User: How does a nanobody grip a site made mostly of β-strands, where serines and exposed backbone lie beside hydrophobic side chains and an arginine? The target is a DUF4783 domain-containing protein from Cytophagales, possibly just one domain of it.

Target sequence: MFKIKHLFYGLVLFFAASNAIAQNGAALNNIQEAIKIGSSRELAKYLSNNVEINFDNESAIYSQNQAEFVLKEFFMKYPPRDFQVSHQGSSSKGQLRYAIGKYICEDTSFVVLIRMKNIDGEYIVINLTFNKE

Starting nanobody: QVQLQESGGGLVQAGGSLRLSCAASERTFSTYNMGWFRQAPGREREFLAQIDARDGDAYYAESVKDRTTISRDNAKNTVYLEMNNLNADDTGIYFCAAGRGELLVFNGGNRYWGQGTQVTVSS

Modelled complex:
Amino acid sequence: MFKIKHLFYGLVLFFAASNAIAQNGAALNNIQEAIKIGSSRELAKYLSNNVEINFDNESAIYSQNQAEFVLKEFFMKYPPRDFQVSHQGSSSKGQLRYAIGKYICEDTSFVVLIRMKNIDGEYIVINLTFNKE
Amino acid sequence: QVQLQESGGGLVQAGGSLRLSCAASERTFSTYNMGWFRQAPGREREFLAQIDARDGDAYYAESVKDRTTISRDNAKNTVYLEMNNLNADDTGIYFCAAGRGELLVFNGGNRYWGQGTQVTVSS
Repeated sequence: MFKIKHLFYGLVLFFAASNAIAQNGAALNNIQEAIKIGSSRELAKYLSNNVEINFDNESAIYSQNQAEFVLKEFFMKYPPRDFQVSHQGSSSKGQLRYAIGKYICEDTSFVVLIRMKNIDGEYIVINLTFNKE
Repeated sequence: QVQLQESGGGLVQAGGSLRLSCAASERTFSTYNMGWFRQAPGREREFLAQIDARDGDAYYAESVKDRTTISRDNAKNTVYLEMNNLNADDTGIYFCAAGRGELLVFNGGNRYWGQGTQVTVSS
């Protein structure tokens, strides 16, 4: 109990800082990695059941399962060589976040917008937009 | 025509604050999302903040969110940028921007720009 009191102080401070950083960074890092390796299955884990996906001004709303399928088709047509997030931001109320990255393929590239909503401490992707450069 | 008139730039001491104004026509102000970008020497233009024409929601770049406020005065057709706790990295040309898309930072070539106003932060 005596050393647990010092450990408890450290755990509280570490947990608070670590938990906030892990929640915000872990979701986006996992989404970025899923896109970078072209894994529609891993990416779909973070998608809303009513996710809007826009491919070069063709937009539709998909269920999570439908989104996995159309993203698989996209990744097969445009296999990613690299994907890096270059910019992030959020709404003033903090419920909405966005990230913008470059999706690099063999012969082309896309600018990708990822919009997320914070629902009970978890970030859920509500929109993906792929604009060919 | 979309015309954007920035003002409020100049020399500011480190640790100080800036308050920039961007005046527009009534039509521009009610039609377009408006926001602020900056360009430091040798760097690309960086998004700072925007305010939505319809509902007045504000969006901020994460790098400056903790010290930045964007606001609008509908009576004056003016958007303001306030930024606190300035340092040398905040030196640059600050541009007002207007555009129709949901996020100015994402809608590249569909933006209108003011002439820019220089902000210089001294130590």

Advisor: It has to satisfy hydrogen-bonding groups while covering nonpolar surface. Every structure and outcome here is computed, so comparisons reflect predictions rather than measured affinities. Numbering runs sequentially along each chain, without an antibody scheme.

User: In the nanobody's CDR3 loop, Phe106 rests against target Ile100, Val111, Val112, Leu113, Thr129 and Asn131. True or false: the p.Phe106Leu mutant is predicted to bind less tightly than the starting design.

Advisor: True, far less tightly. No reliable binding arrangement emerges. Leucine is hydrophobic too, but probably cannot cover this broad patch as a flat ring does.

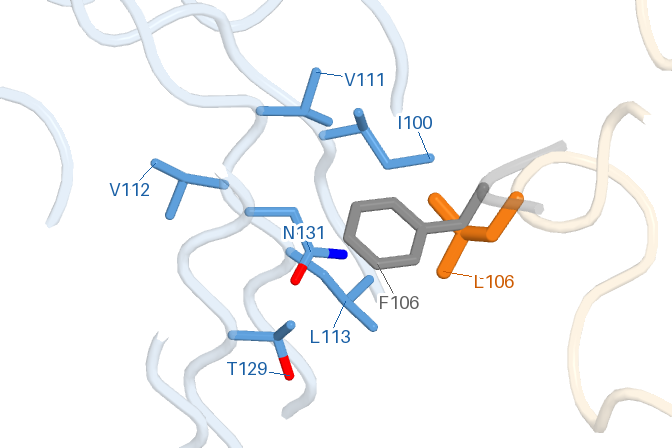
The p.Phe106Leu site near target Ile100, Val111 and Leu113, with the old side chain gray, the new one orange and target residues blue. Throughout, dashed lines are the polar contacts of just the one model drawn; the text counts only contacts that most of the models share.

User: Binder Leu103, also in CDR3, touches target Tyr98 and Leu113. Does p.Leu103Phe show enhanced predicted affinity?

Advisor: No, diminished. The ring keeps target Leu113 and reaches Arg115 but loses Tyr98, suggesting that it sits differently in the space leucine fills.

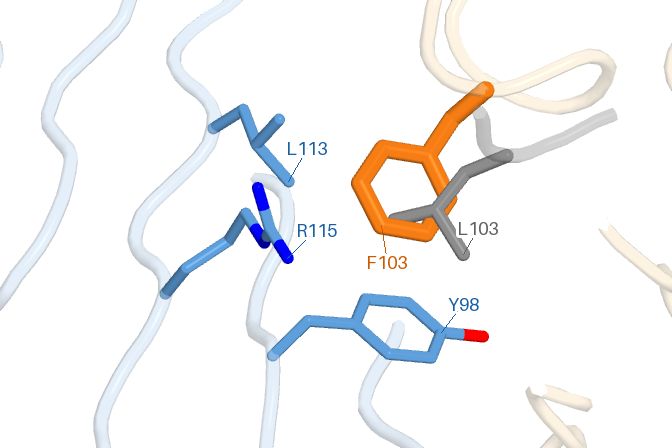
The p.Leu103Phe swap with target Tyr98, Leu113 and Arg115.

User: Binder Tyr59, in CDR2, lies against target Ser91. Is the nanobody predicted to be a worse binder after p.Tyr59Gln?

Advisor: No, it binds about the same in the model. Glutamine still touches Ser91. Binder Lys65 gains contact with target Ser92, while binder Ala58 loses its backbone hydrogen bond to that serine. The ring seems dispensable, but the swap is not kept.

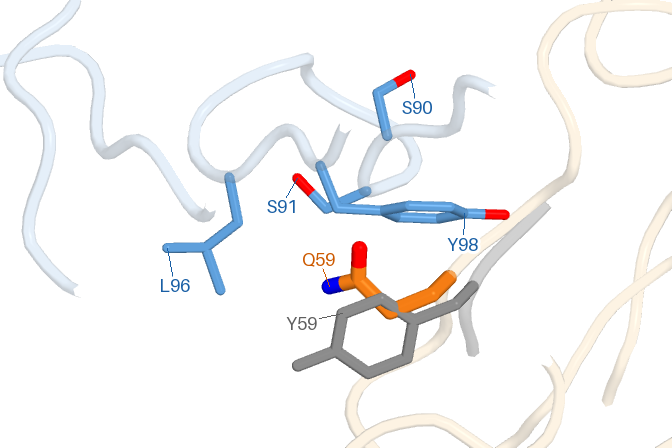
The p.Tyr59Gln swap with target Ser90, Ser91 and Tyr98.

User: Should I expect p.Phe106Ile to boost binding, given phenylalanine's contacts around target Ile100 and Leu113?

Advisor: No, expect a steep decline. The complex cannot be modelled with confidence. Like leucine, isoleucine probably offers too little surface for this patch.

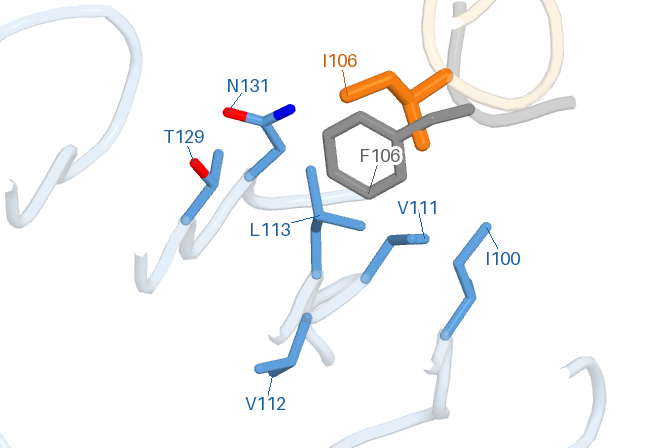
The p.Phe106Ile swap with target Ile100, Val111 and Leu113.

User: Binder Ala58 in CDR2 shares a backbone hydrogen bond with target Ser92, and binder Leu103 contacts target Tyr98 and Leu113. True or false: combining p.Ala58Leu and p.Leu103Tyr weakens predicted binding.

Advisor: True, by a wide margin, and the nanobody's placement becomes uncertain. Both swaps add bulk, but this mutant alone cannot show which is responsible.

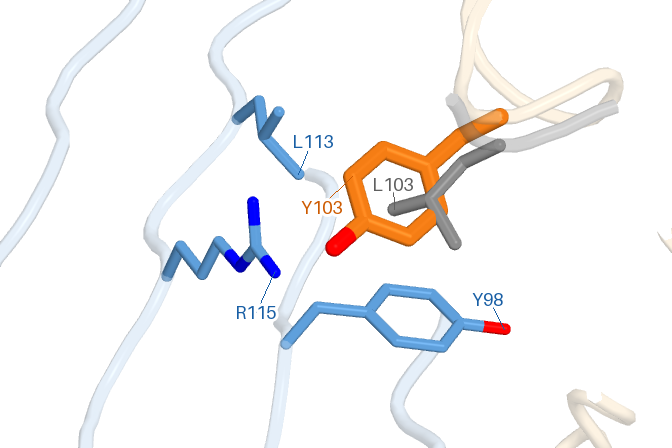
The p.Leu103Tyr site of the double mutant, with target Tyr98, Leu113 and Arg115.

User: Binder Ala58 meets target Ser92 through its backbone. Does p.Ala58Thr enhance predicted affinity?

Advisor: No, predicted affinity falls. Threonine keeps the backbone bond and adds another hydrogen bond to Ser92, so the contacts do not explain the loss. An extra hydrogen bond is no guarantee of improvement.

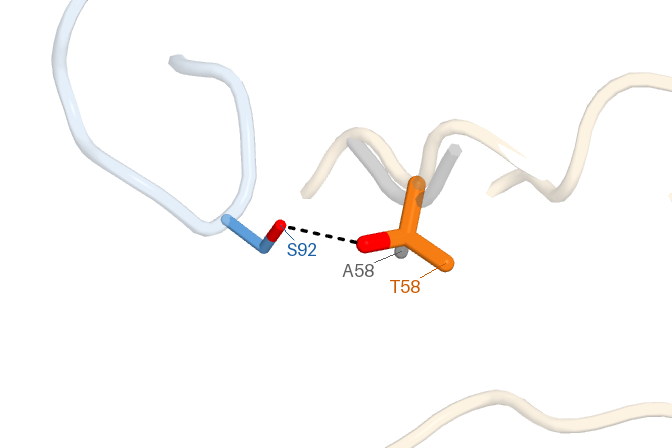
The p.Ala58Thr swap beside target Ser92.

User: With p.Leu103Ile, an isomer replaces the leucine touching target Tyr98 and Leu113. Is the mutant a worse binder than the best design so far?

Advisor: Yes, it is predicted to bind worse. Isoleucine touches the same residues. Elsewhere, binder Tyr59 gains target Tyr98, and binder Ala58 loses its backbone bond to target Ser92. Branching closer to the backbone may nudge the nanobody into a poorer fit.

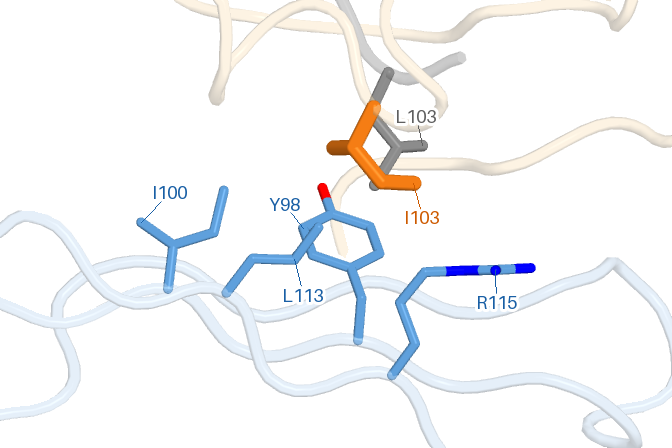
The p.Leu103Ile swap with target Tyr98, Leu113 and Arg115.

User: Should I expect a boost from p.Leu103Tyr alone, in place of the leucine against target Tyr98 and Leu113?

Advisor: No, expect a sharp drop, with no dependable model of the complex. This swap suffices for a loss like the double mutant's, leaving the effect of p.Ala58Leu unknown. Tyrosine fares worse than phenylalanine, perhaps because its hydroxyl adds length and polarity in a confined spot.

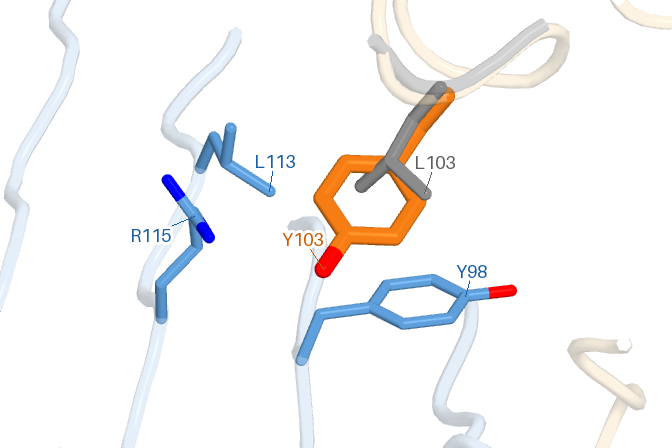
The single p.Leu103Tyr swap with target Tyr98, Leu113 and Arg115.

User: Binder Val105 in CDR3 sits against target His87, Tyr98 and Ile100. True or false: p.Val105Asn binds less tightly in the prediction.

Advisor: True, predicted binding is weaker. Asparagine only grazes those residues. Its polar amide is probably a poor substitute for valine's methyl groups against this largely nonpolar surface.

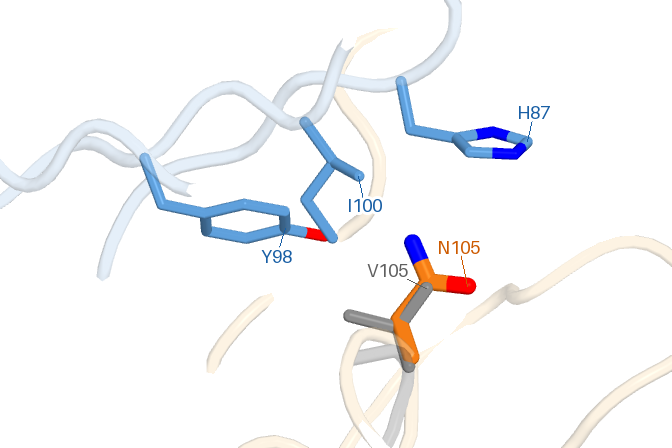
The p.Val105Asn swap with target His87, Tyr98 and Ile100.

User: Does p.Leu103Ser enhance predicted affinity, replacing the leucine that meets target Tyr98 and Leu113?

Advisor: No, it is greatly diminished, and the prediction settles on no trustworthy arrangement. Small, polar serine would likely leave that hydrophobic surface uncovered.

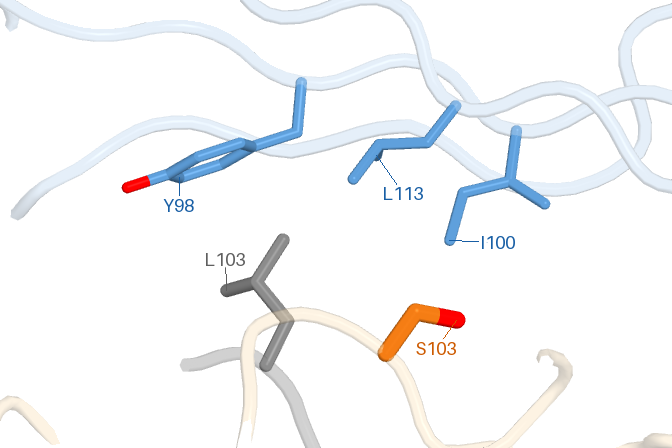
The p.Leu103Ser swap with target Tyr98, Ile100 and Leu113.

User: And p.Leu103Val, at the same contact with target Tyr98 and Leu113? Does that make a worse binder?

Advisor: Yes, much worse by prediction, with no clear docking position. Valine is nonpolar but shorter than leucine and branched like isoleucine. Together, the swaps here suggest that both reach and shape matter.

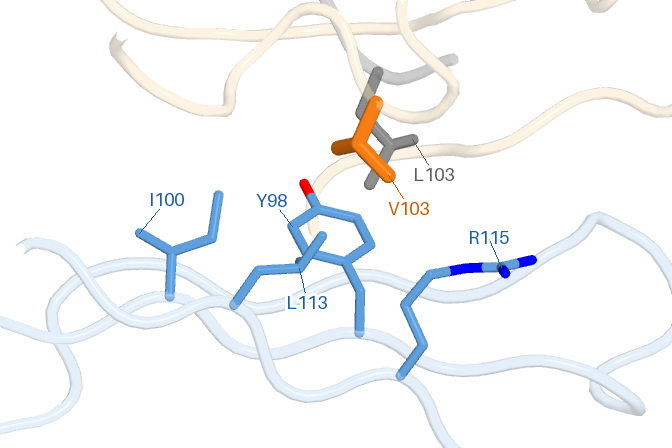
The p.Leu103Val swap with target Tyr98, Leu113 and Arg115.

User: Should I expect p.Phe106Asp to boost binding, where the ring covers target Ile100, Val111, Leu113 and their neighbors?

Advisor: No, expect a large decline. The model cannot place this mutant convincingly. Aspartate removes the ring and would bury a charge against mostly hydrophobic residues, which is usually costly. The starting design remains the best so far.

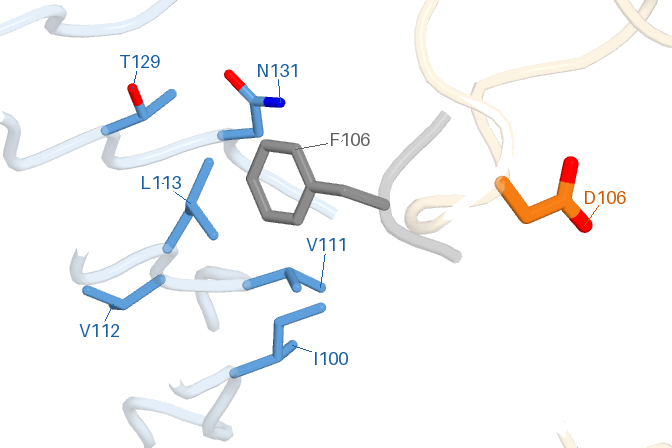
The p.Phe106Asp mutant laid onto the earlier design's pose, with target Ile100, Val111 and Leu113.

User: Binder Tyr59 touches target Ser91. True or false: p.Tyr59Glu is predicted to bind less tightly than the best design so far.

Advisor: False; it is predicted to bind more tightly. Glutamate keeps the Ser91 contact, hydrogen-bonds to that residue's backbone and forms a salt bridge with target Arg115. Binder Phe47 also gains target Tyr98, and binder Lys65 gains target Ser92. Since similarly sized glutamine brings no gain, the charge plausibly helps. This swap is carried forward.

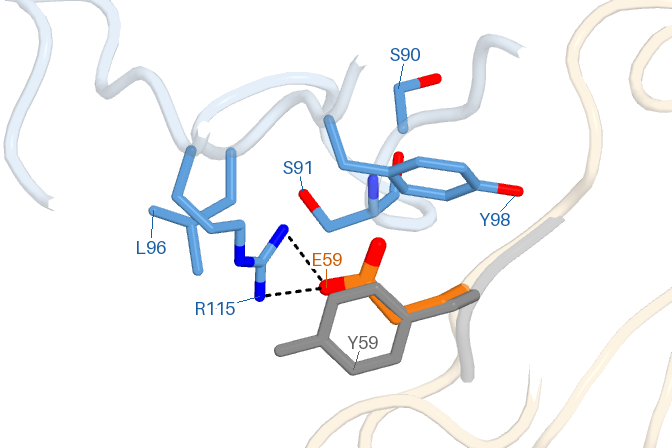
The p.Tyr59Glu swap with target Ser91, Tyr98 and Arg115.

User: On that background, binder Phe106 contacts target Ile100, Val111, Val112, Leu113, Thr129 and Asn131. Does p.Phe106Trp show enhanced predicted affinity?

Advisor: Yes, enhanced. Tryptophan keeps those contacts except Asn131, and its larger ring system probably covers the hydrophobic patch more fully. Binder Glu59 now touches target Ser90 but loses its hydrogen bond to the Ser91 backbone, while binder Glu62 gains one to the Ser90 backbone. This swap is kept too.

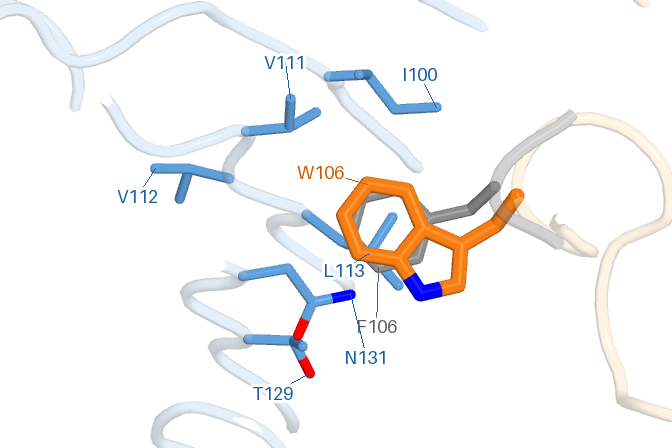
The p.Phe106Trp swap with target Ile100, Val111, Leu113 and Thr129.

User: In CDR2, binder Asp57 has no steady target contact, while binder Glu59 touches target Ser90 and Ser91 and pairs with Arg115. Is the nanobody a worse binder after p.Asp57Asn and p.Glu59Met together?

Advisor: No, it is predicted to bind better, and both swaps stay. Asn57 still makes no lasting contact. Met59 gives up the salt bridge, keeps both serines and adds target Tyr98. Nonpolar packing may compensate for the lost charge pair, or removing negative charge may help, but neither swap can be credited alone.

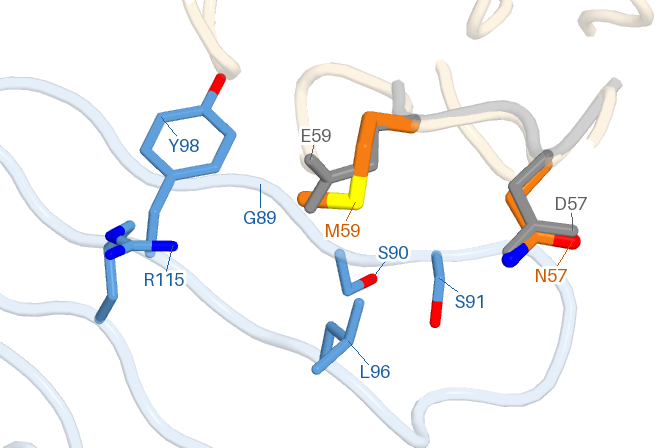
The p.Glu59Met and p.Asp57Asn swaps with target Ser90, Ser91, Tyr98 and Arg115.

User: Which design is best overall, and what does this target want?

Advisor: That last mutant is best, carrying p.Asp57Asn, p.Tyr59Met and p.Phe106Trp relative to the start. Its predicted binding is far better, and its interface is modelled confidently.

Final nanobody: QVQLQESGGGLVQAGGSLRLSCAASERTFSTYNMGWFRQAPGREREFLAQIDARDGNAMYAESVKDRTTISRDNAKNTVYLEMNNLNADDTGIYFCAAGRGELLVWNGGNRYWGQGTQVTVSS

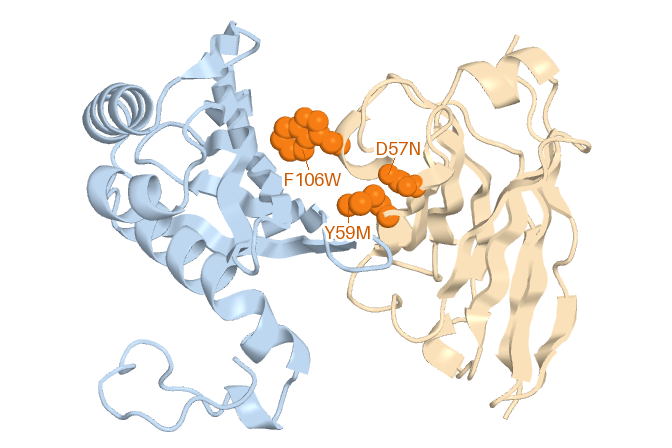
The whole final complex, with the target pale blue, the binder pale orange and side chains that differ from the start as orange spheres.

The predictions favor a hydrophobic CDR3 of particular shape. Binder position 106 wants a large aromatic, preferably tryptophan, over target Ile100, Val111, Val112, Leu113 and Thr129. Position 103 favors leucine against target Tyr98 and Leu113, and position 105 favors valine over asparagine against target Tyr98 and Ile100.

Binder position 59 is more tolerant, accepting glutamate that reaches target Arg115 or, alongside binder Asn57, methionine that reaches target Tyr98. Binder framework residues Tyr60, Glu62 and Lys65 hydrogen-bond along target Gln88, Ser90 and Ser91, and binder Glu102 pairs with target Arg115. These contacts persist, though no swap tests them.

The predictions argue against smaller aliphatic or acidic side chains at binder position 106, aromatic, shorter or β-branched ones at 103, a polar amide at 105, and threonine at 58.